# A helical minibinder against a Clostridium barstar-domain protein

The target is a barstar (barnase inhibitor) domain-containing protein from Clostridium, and the sequence used may be one domain of it.

Target: MKLLNGIYCISSKDNSYVYKDLEDTGYNIYNIKGNDIKSIEDLFEWFKKELPQDPPLSGKVNFDALVDSLWGGFDYQGKEKVVIIWTNPMKLMKKDKDRFRILIECLKELAETLTLKEYGINKPIFLKIILVEDDNLFVELNKLIKEI

Starting binder: PSERKVESIRIVIENNTNLPEEVKELAYKLVEAKENEDEEKVEYYVEELEKYLDEHPHNLKRIIARIKQL

Computed backbone of the complex, before any changes:
Amino acid sequence: MKLLNGIYCISSKDNSYVYKDLEDTGYNIYNIKGNDIKSIEDLFEWFKKELPQDPPLSGKVNFDALVDSLWGGFDYQGKEKVVIIWTNPMKLMKKDKDRFRILIECLKELAETLTLKEYGINKPIFLKIILVEDDNLFVELNKLIKEI
Amino acid sequence: PSERKVESIRIVIENNTNLPEEVKELAYKLVEAKENEDEEKVEYYVEELEKYLDEHPHNLKRIIARIKQL
């Protein structure tokens, strides 16, 4: 089954199947355990710690700058297939909707621009961002992601 | 250009320790030219920055491209 490019949602029941498919197609997998993320600040630090950056950032939360830094880091690292699987993001979304929306907007732009030479990329990088939620929250999350 | 995007690019330039200060100064001037919608200065500072591309191909190419998209 082919997964969509960019950012999209799946139900928790499909998660193990999606993991298998991604590994079989050679994706480098990064996991955000949303239940362990207490705040936008925690999430910002997760990105800085776990993903490649160029340049590394210091200072306050700024997802626009983070995306530019990740863009540089992914380009330098040179891995062509990358996926970020973010489980249970709705708790954070409900706590800080405005900054959650900014982050999603930024991640959509990142995934799009990593394939475009006019943005200075050396080789196209196929980034997927998969949000995973339980059935009772999935419809709400999916609507929000499509709205952005 | 959006104030948020301008702020983000300034942060990226500031944190780019591999770029000489003279290159960062040109990059800041390009951001200012984009803020002011001064197309003549945009063209000028892009050309000035491009003179440094051979020395800094990864960092500088990306920065120029991102500023041009403001």

The 70-residue binder meets the target mainly through helices 1 and 4. On helix 1, Arg4 and Lys5 form salt bridges with the target's Asp64, Glu105 and Glu109. Binder Ser8, Ile11 and Val12 lie around target Ala65, while binder Asn15 and Asn16 meet the target loop from Pro55 to Ser58. Helix 4 brings Arg62 to the target's Asp54 and Trp71, Arg66 to its Asp68 and Glu109, and Ala65 and Gln69 to its Tyr119.

All structures and outcomes here reflect how a structure prediction model sees the interface, and none comes from an experiment. Each candidate carries script-chosen changes to the parent, the best design up to that point, and is compared with it.

## The arginines and the Ser58 loop

R4G/R62K is computed to be strongly unfavorable. The binder has no reliable placement, so its new contacts cannot be read. Glycine removes the side chain that bridges target Asp64 and Glu105. Lysine keeps the charge at binder position 62 but lacks the flat guanidinium group, which suits both hydrogen bonding to the target's Asp54 backbone and lying against its Trp71. Either loss could be responsible.

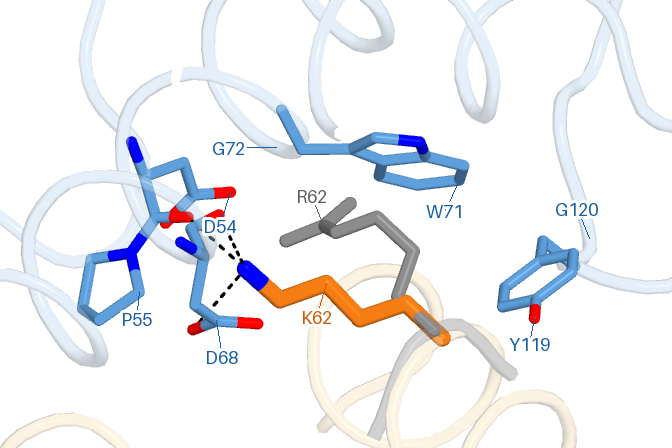
R62K near target Asp54, Asp68 and Trp71, with the old side chain gray, the new one orange and target residues blue. Dashes in these pictures mark polar contacts in a single prediction; the text goes by what most predictions agree on, which may be fewer bonds.

N15L/N59R scores far below the parent, with no dependable binding mode. Binder Asn15 hydrogen-bonds to both the backbone and the side chain of target Ser58, which leucine's hydrocarbon side chain cannot do. Binder Asn59 only grazes target Asp54, and a possible charge pair from Arg59 does not rescue the candidate.

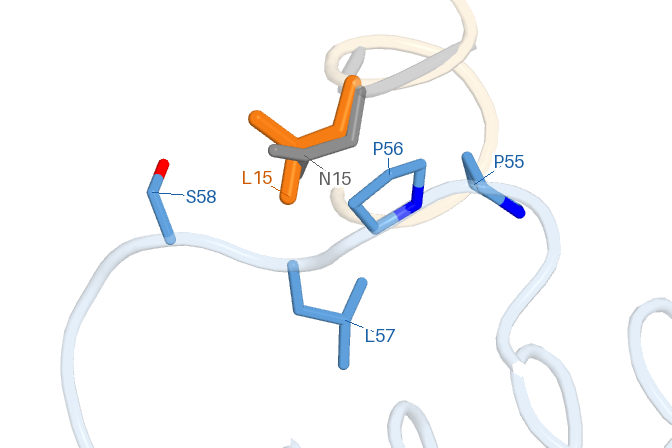
N15L, overlaid on the parent's pose, beside target Pro55, Leu57 and Ser58.

With R62Q/A65S, predicted binding is sharply reduced. The pose is uncertain. Glutamine can donate hydrogen bonds, but it is shorter than Arg62 and brings no positive charge to this acidic surface. Serine puts a hydroxyl where the binder's Ala65 offers a nonpolar contact to target Tyr119.

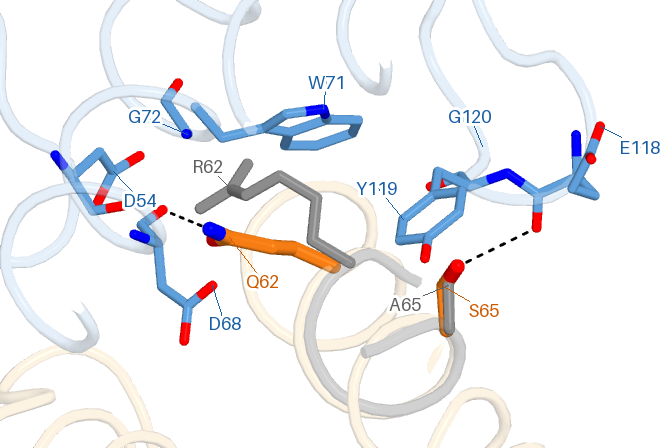
R62Q/A65S with target Asp54, Trp71 and Tyr119.

R4Y/Q69T comes out far behind in the prediction, and the binder finds no settled position. Tyrosine cannot reproduce the salt bridges from Arg4 to target Asp64 and Glu105. The shorter threonine may also alter the contact that binder Gln69 makes with target Tyr119.

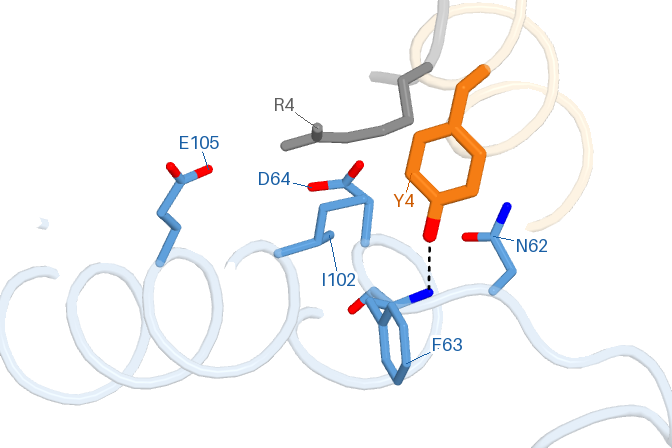
R4Y near target Asp64, Ile102 and Glu105.

## Helix 1 along target Asp64 and Ala65

R4Q/S8T/N15T scores below the parent. Binder Gln4 has no persistent target contact, and Thr15 only brushes target Ala65 instead of bonding to Ser58. Binder Thr8 hydrogen-bonds to target Asp64 but loses the contact Ser8 has with Ala65. The new bond apparently does not make up for the interactions lost at both ends of the helix.

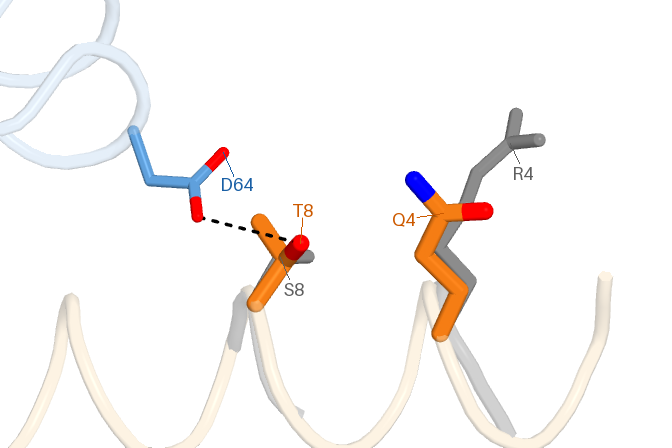
S8T and R4Q near target Asp64, with the parent overlaid on the candidate's pose.

For K5R/N15V/K61T, the computed effect is highly unfavorable. No trustworthy pose emerges. Arginine retains the charge that binder Lys5 presents to target Asp64 and Glu109, but valine cannot hydrogen-bond to Ser58, and threonine shortens the side chain that reaches target Gly120. The effects cannot be separated.

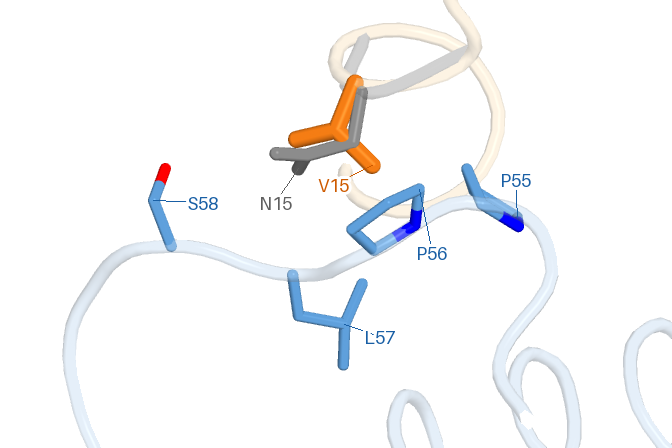
N15V, overlaid on the parent's pose, facing the target loop from Pro55 to Ser58.

V12E/N16Q greatly reduces predicted binding and leaves the placement unresolved. Binder Val12 sits against target Pro55, Ala65 and Asp68, so a glutamate there would probably be partly buried beside another negative charge. Lengthening binder Asn16, which touches target Pro55, is chemically the milder change.

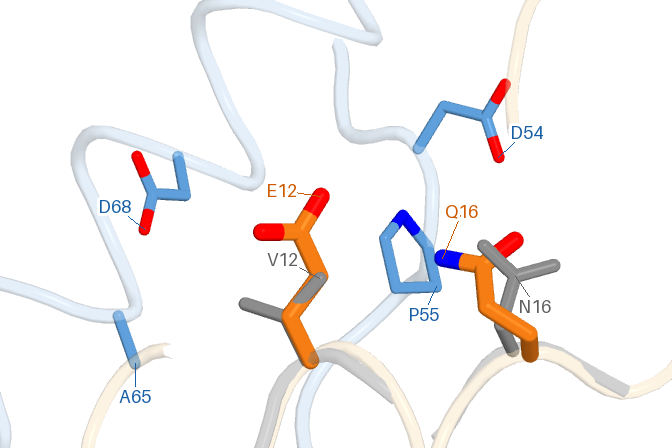
V12E/N16Q, overlaid on the parent's pose, with target Asp54, Pro55, Ala65 and Asp68.

V12I/A65V comes out ahead in the prediction and becomes the parent. Binder Ile12 keeps the contacts of valine and also reaches target Ser69, while Val65 offers target Tyr119 a larger nonpolar side chain. The unchanged binder Ser8 gains hydrogen bonds to target Asp68 and to the backbone of Asp64 and Ala65. This suggests that helix 1 seats more snugly, although neither change can be credited alone.

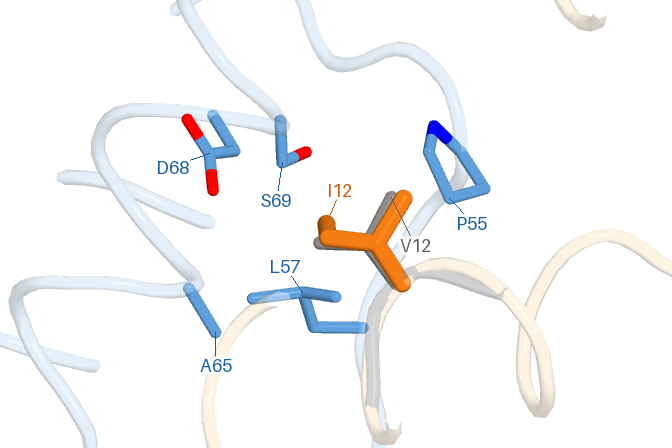
V12I among target Pro55, Leu57, Ala65, Asp68 and Ser69.

## Helix 4 at target Tyr119

N59Q/Q69I scores above the parent, and both changes are carried forward. Binder Gln59 makes no lasting contact, whereas Asn59 is marginally in touch with target Asp54. Binder Ile69 rests on target Tyr119, as glutamine does. A hydrocarbon side chain plausibly suits the aromatic ring better, but the contacts themselves show no gain that explains the result.

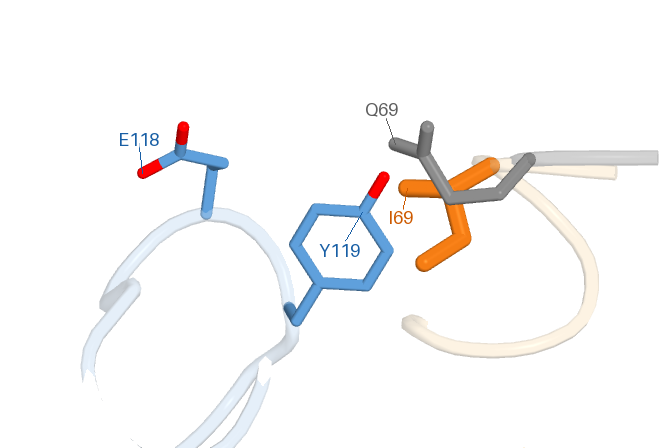
Q69I beside target Glu118 and Tyr119.

## The acidic helix and its flanking loop

R4K/S8Q/R62V is strongly unfavorable in the computation, and no reliable complex forms. Lysine retains the charge of binder Arg4 with less reach. Glutamine probably crowds the spot where the small Ser8 bonds to the target backbone. Valine is likely too short to replace binder Arg62, which in this parent lies against target Trp71 and Gly72.

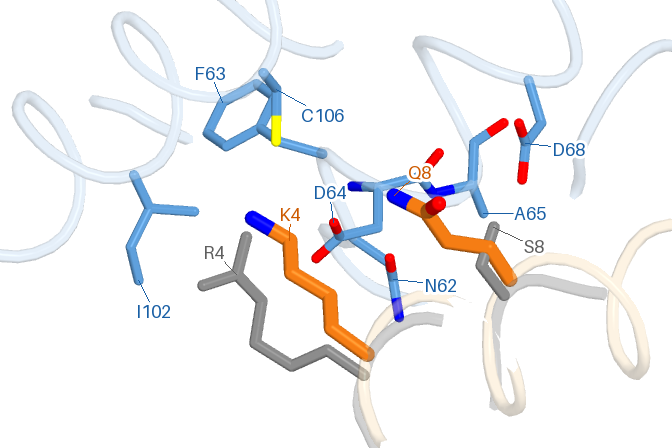
S8Q and R4K, overlaid on the parent's pose, with target Asp64, Ala65 and Asp68.

Predicted binding for I11K/N16Q is much reduced. The binder shifts, and Lys11 touches target Asp64 instead of lying on Asn62 and Ala65 as isoleucine does. Binder Gln16 contacts target Pro55 and hydrogen-bonds to Asp68, binder Arg62 gains a salt bridge to Asp68, and Ser8 bonds to target Asp64. However, the salt bridges from binder Arg4 to target Glu105 and from Lys5 to Asp64 disappear. The new polar contacts seem a poor exchange for the original seating.

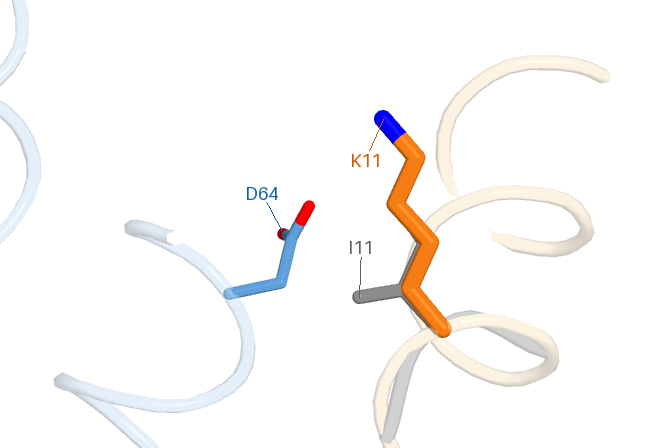
I11K near target Asp64, with the parent overlaid on the candidate's pose.

S8I/R62L falls far behind the parent in the prediction, without a credible pose. Isoleucine removes the hydroxyl of binder Ser8 and adds bulk close to the target helix. Leucine could in principle contact target Trp71, but it has neither the length nor the charge of Arg62.

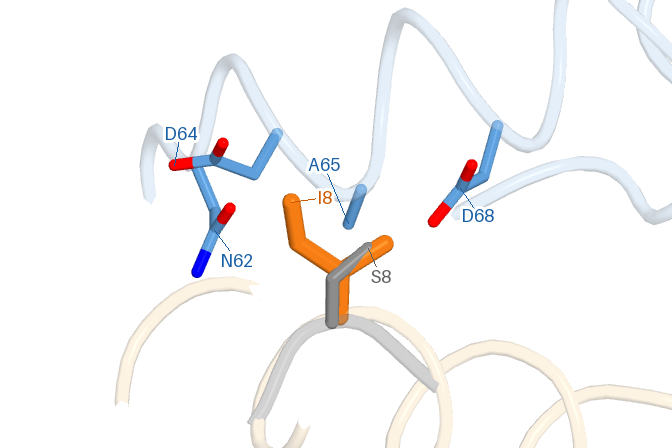
S8I, overlaid on the parent's pose, with target Asn62, Asp64, Ala65 and Asp68.

R4Q/N16R is computed to be unfavorable. Binder Arg16 contacts target Pro55 and forms a salt bridge with Asp54, where the parent's Asn16 only skims Pro55. Binder Gln4, though, has just a faint contact with target Asp64 and no salt bridges. Positive charge therefore appears more valuable at position 4 than at position 16.

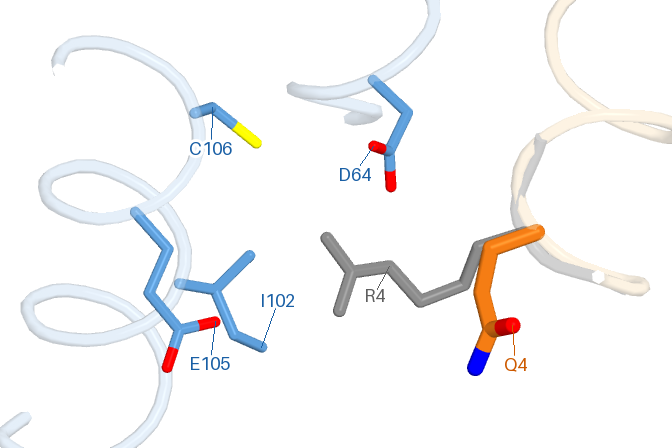
R4Q near target Asp64, Ile102 and Glu105.

R4K/N15V scores well below the parent, and its placement is indeterminate. The change at binder position 4 preserves charge, while valine gives up the hydrogen bonds from Asn15 to target Ser58. The result matches the earlier nonpolar replacements of Asn15, although a cost from lysine cannot be excluded.

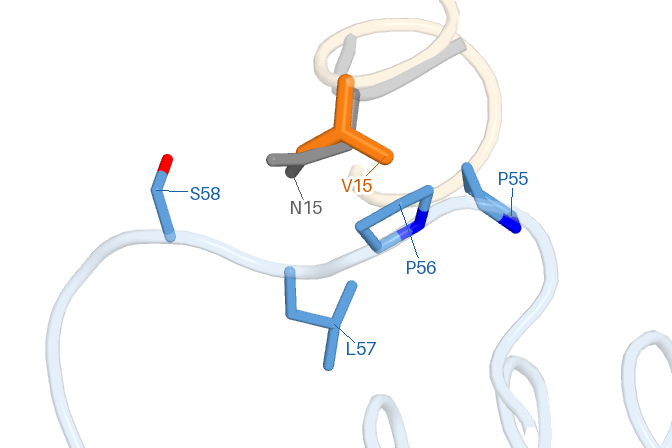
N15V, overlaid on the parent's pose, near target Pro55, Leu57 and Ser58.

## Target Trp71 and Tyr119

R62D/I69F produces a large drop in predicted binding. The model cannot position the binder with confidence. Aspartate replaces the long side chain lying on target Trp71 and Gly72 with a short acid, probably repelled by the target's Asp54 and Asp68. This obscures whether phenylalanine at binder position 69 could suit target Tyr119.

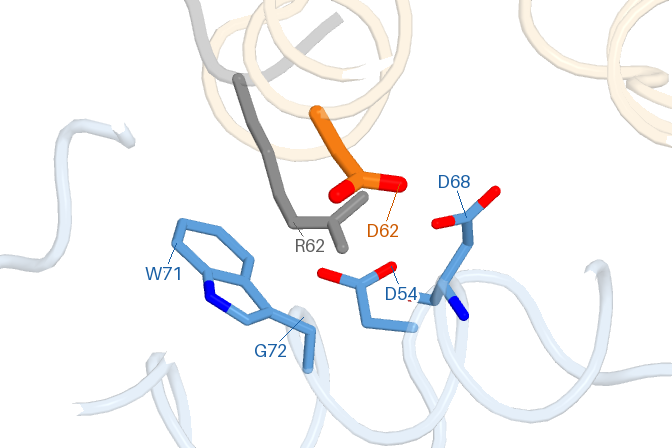
R62D with target Asp54, Asp68, Trp71 and Gly72.

K5R/V65I comes out behind in the prediction. Binder Arg5 keeps the salt bridge to target Glu109 but loses the one to Asp64. Binder Ile65 still touches target Tyr119, and Arg66 gains contact with target Trp71. The missing salt bridge is the most visible cost, though isoleucine may also be too large for its site.

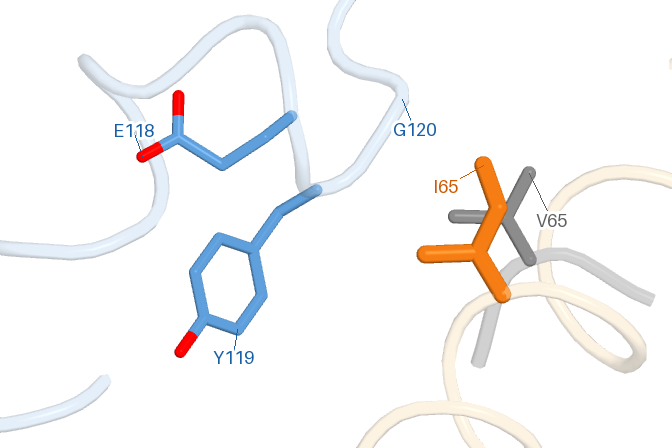
V65I beside target Glu118, Tyr119 and Gly120.

## Target Pro55 and Asp75

With I12L/N16M/H58Y, predicted binding is improved, and the candidate becomes the parent. Binder Leu12 stays against target Pro55 and Asp68 but leaves Ser69, and Met16 makes a firm contact with the Pro55 ring. Binder Tyr58 hydrogen-bonds to target Asp75, where histidine only grazes Asp54, Asp75 and Tyr76. Binder Arg62 loses contact with target Gly72. Better cover for the proline and the new hydrogen bond are both plausible sources of the gain.

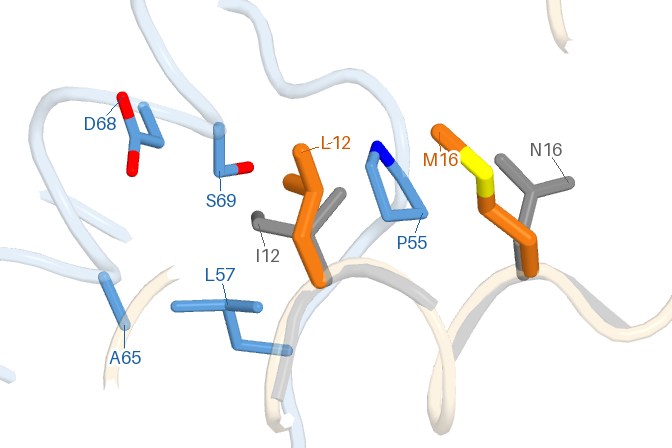
I12L and N16M with target Pro55, Leu57, Ala65 and Asp68.

E7D/L12A is computed to be very unfavorable. Binder Asp7 loses the marginal contact Glu7 has with target Asn62, and Ala12 scarcely reaches Pro55 and no longer touches Asp68. Binder Gln59 and Arg62 gain interactions with target Asp54. Meanwhile binder Asn15 loses target Leu57 and the Ser58 backbone, and Tyr58 loses its bond to Asp75. The bulk at position 12 probably helps hold the surrounding polar groups in register.

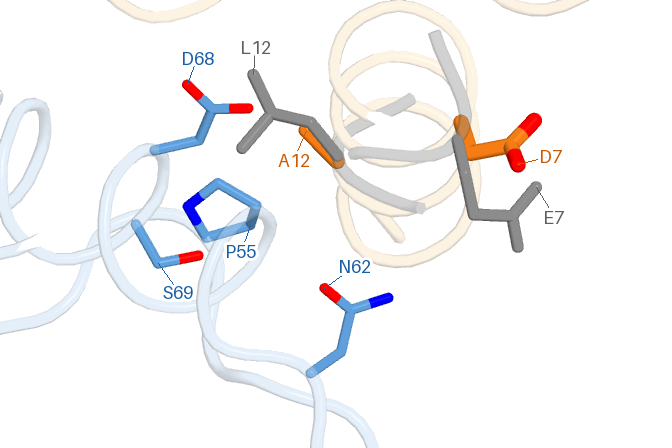
L12A and E7D with target Pro55, Asn62, Asp68 and Ser69.

## The resulting interface

The best design is the I12L/N16M/H58Y candidate, which differs from the start by V12L/N16M/H58Y/N59Q/A65V/Q69I. It scores far above the starting binder, and its interface is predicted with confidence.

Final binder: PSERKVESIRILIENMTNLPEEVKELAYKLVEAKENEDEEKVEYYVEELEKYLDEHPYQLKRIIVRIKIL

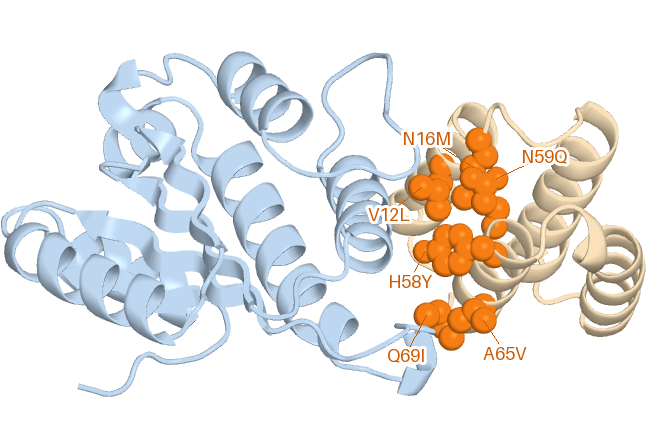
The final complex, with the target pale blue, the binder pale orange and side chains that differ from the start as orange spheres.

## What the target favors

Because every candidate combines changes, preferences at single positions are inferences. On helix 1, the predictions favor Arg4 and Lys5 facing the target's Asp64, Glu105 and Glu109. They also favor a small Ser8 that bonds to the target helix, and an Asn15 amide that bonds to target Ser58. Between these polar anchors, Ile11 covers target Asn62 and Ala65, and leucine or isoleucine at position 12 covers Pro55, with Met16 alongside.

On helix 4, the predictions favor Arg62, which in the best design lies on target Trp71 and hydrogen-bonds to the backbone of Asp54 and Asp68. Binder Arg66, never varied, pairs with target Asp68, and Tyr58 reaches target Asp75. Branched nonpolar side chains, Val65 and Ile69, suit target Tyr119.

The predictions argue against replacing Arg4, Asn15 or Arg62, even with lysine for arginine, since every such candidate scores below its parent. They also disfavor bulk at position 8, charge at positions 11 and 12, and shrinking position 12 to alanine. New salt bridges at the expense of these core contacts are not expected to improve binding.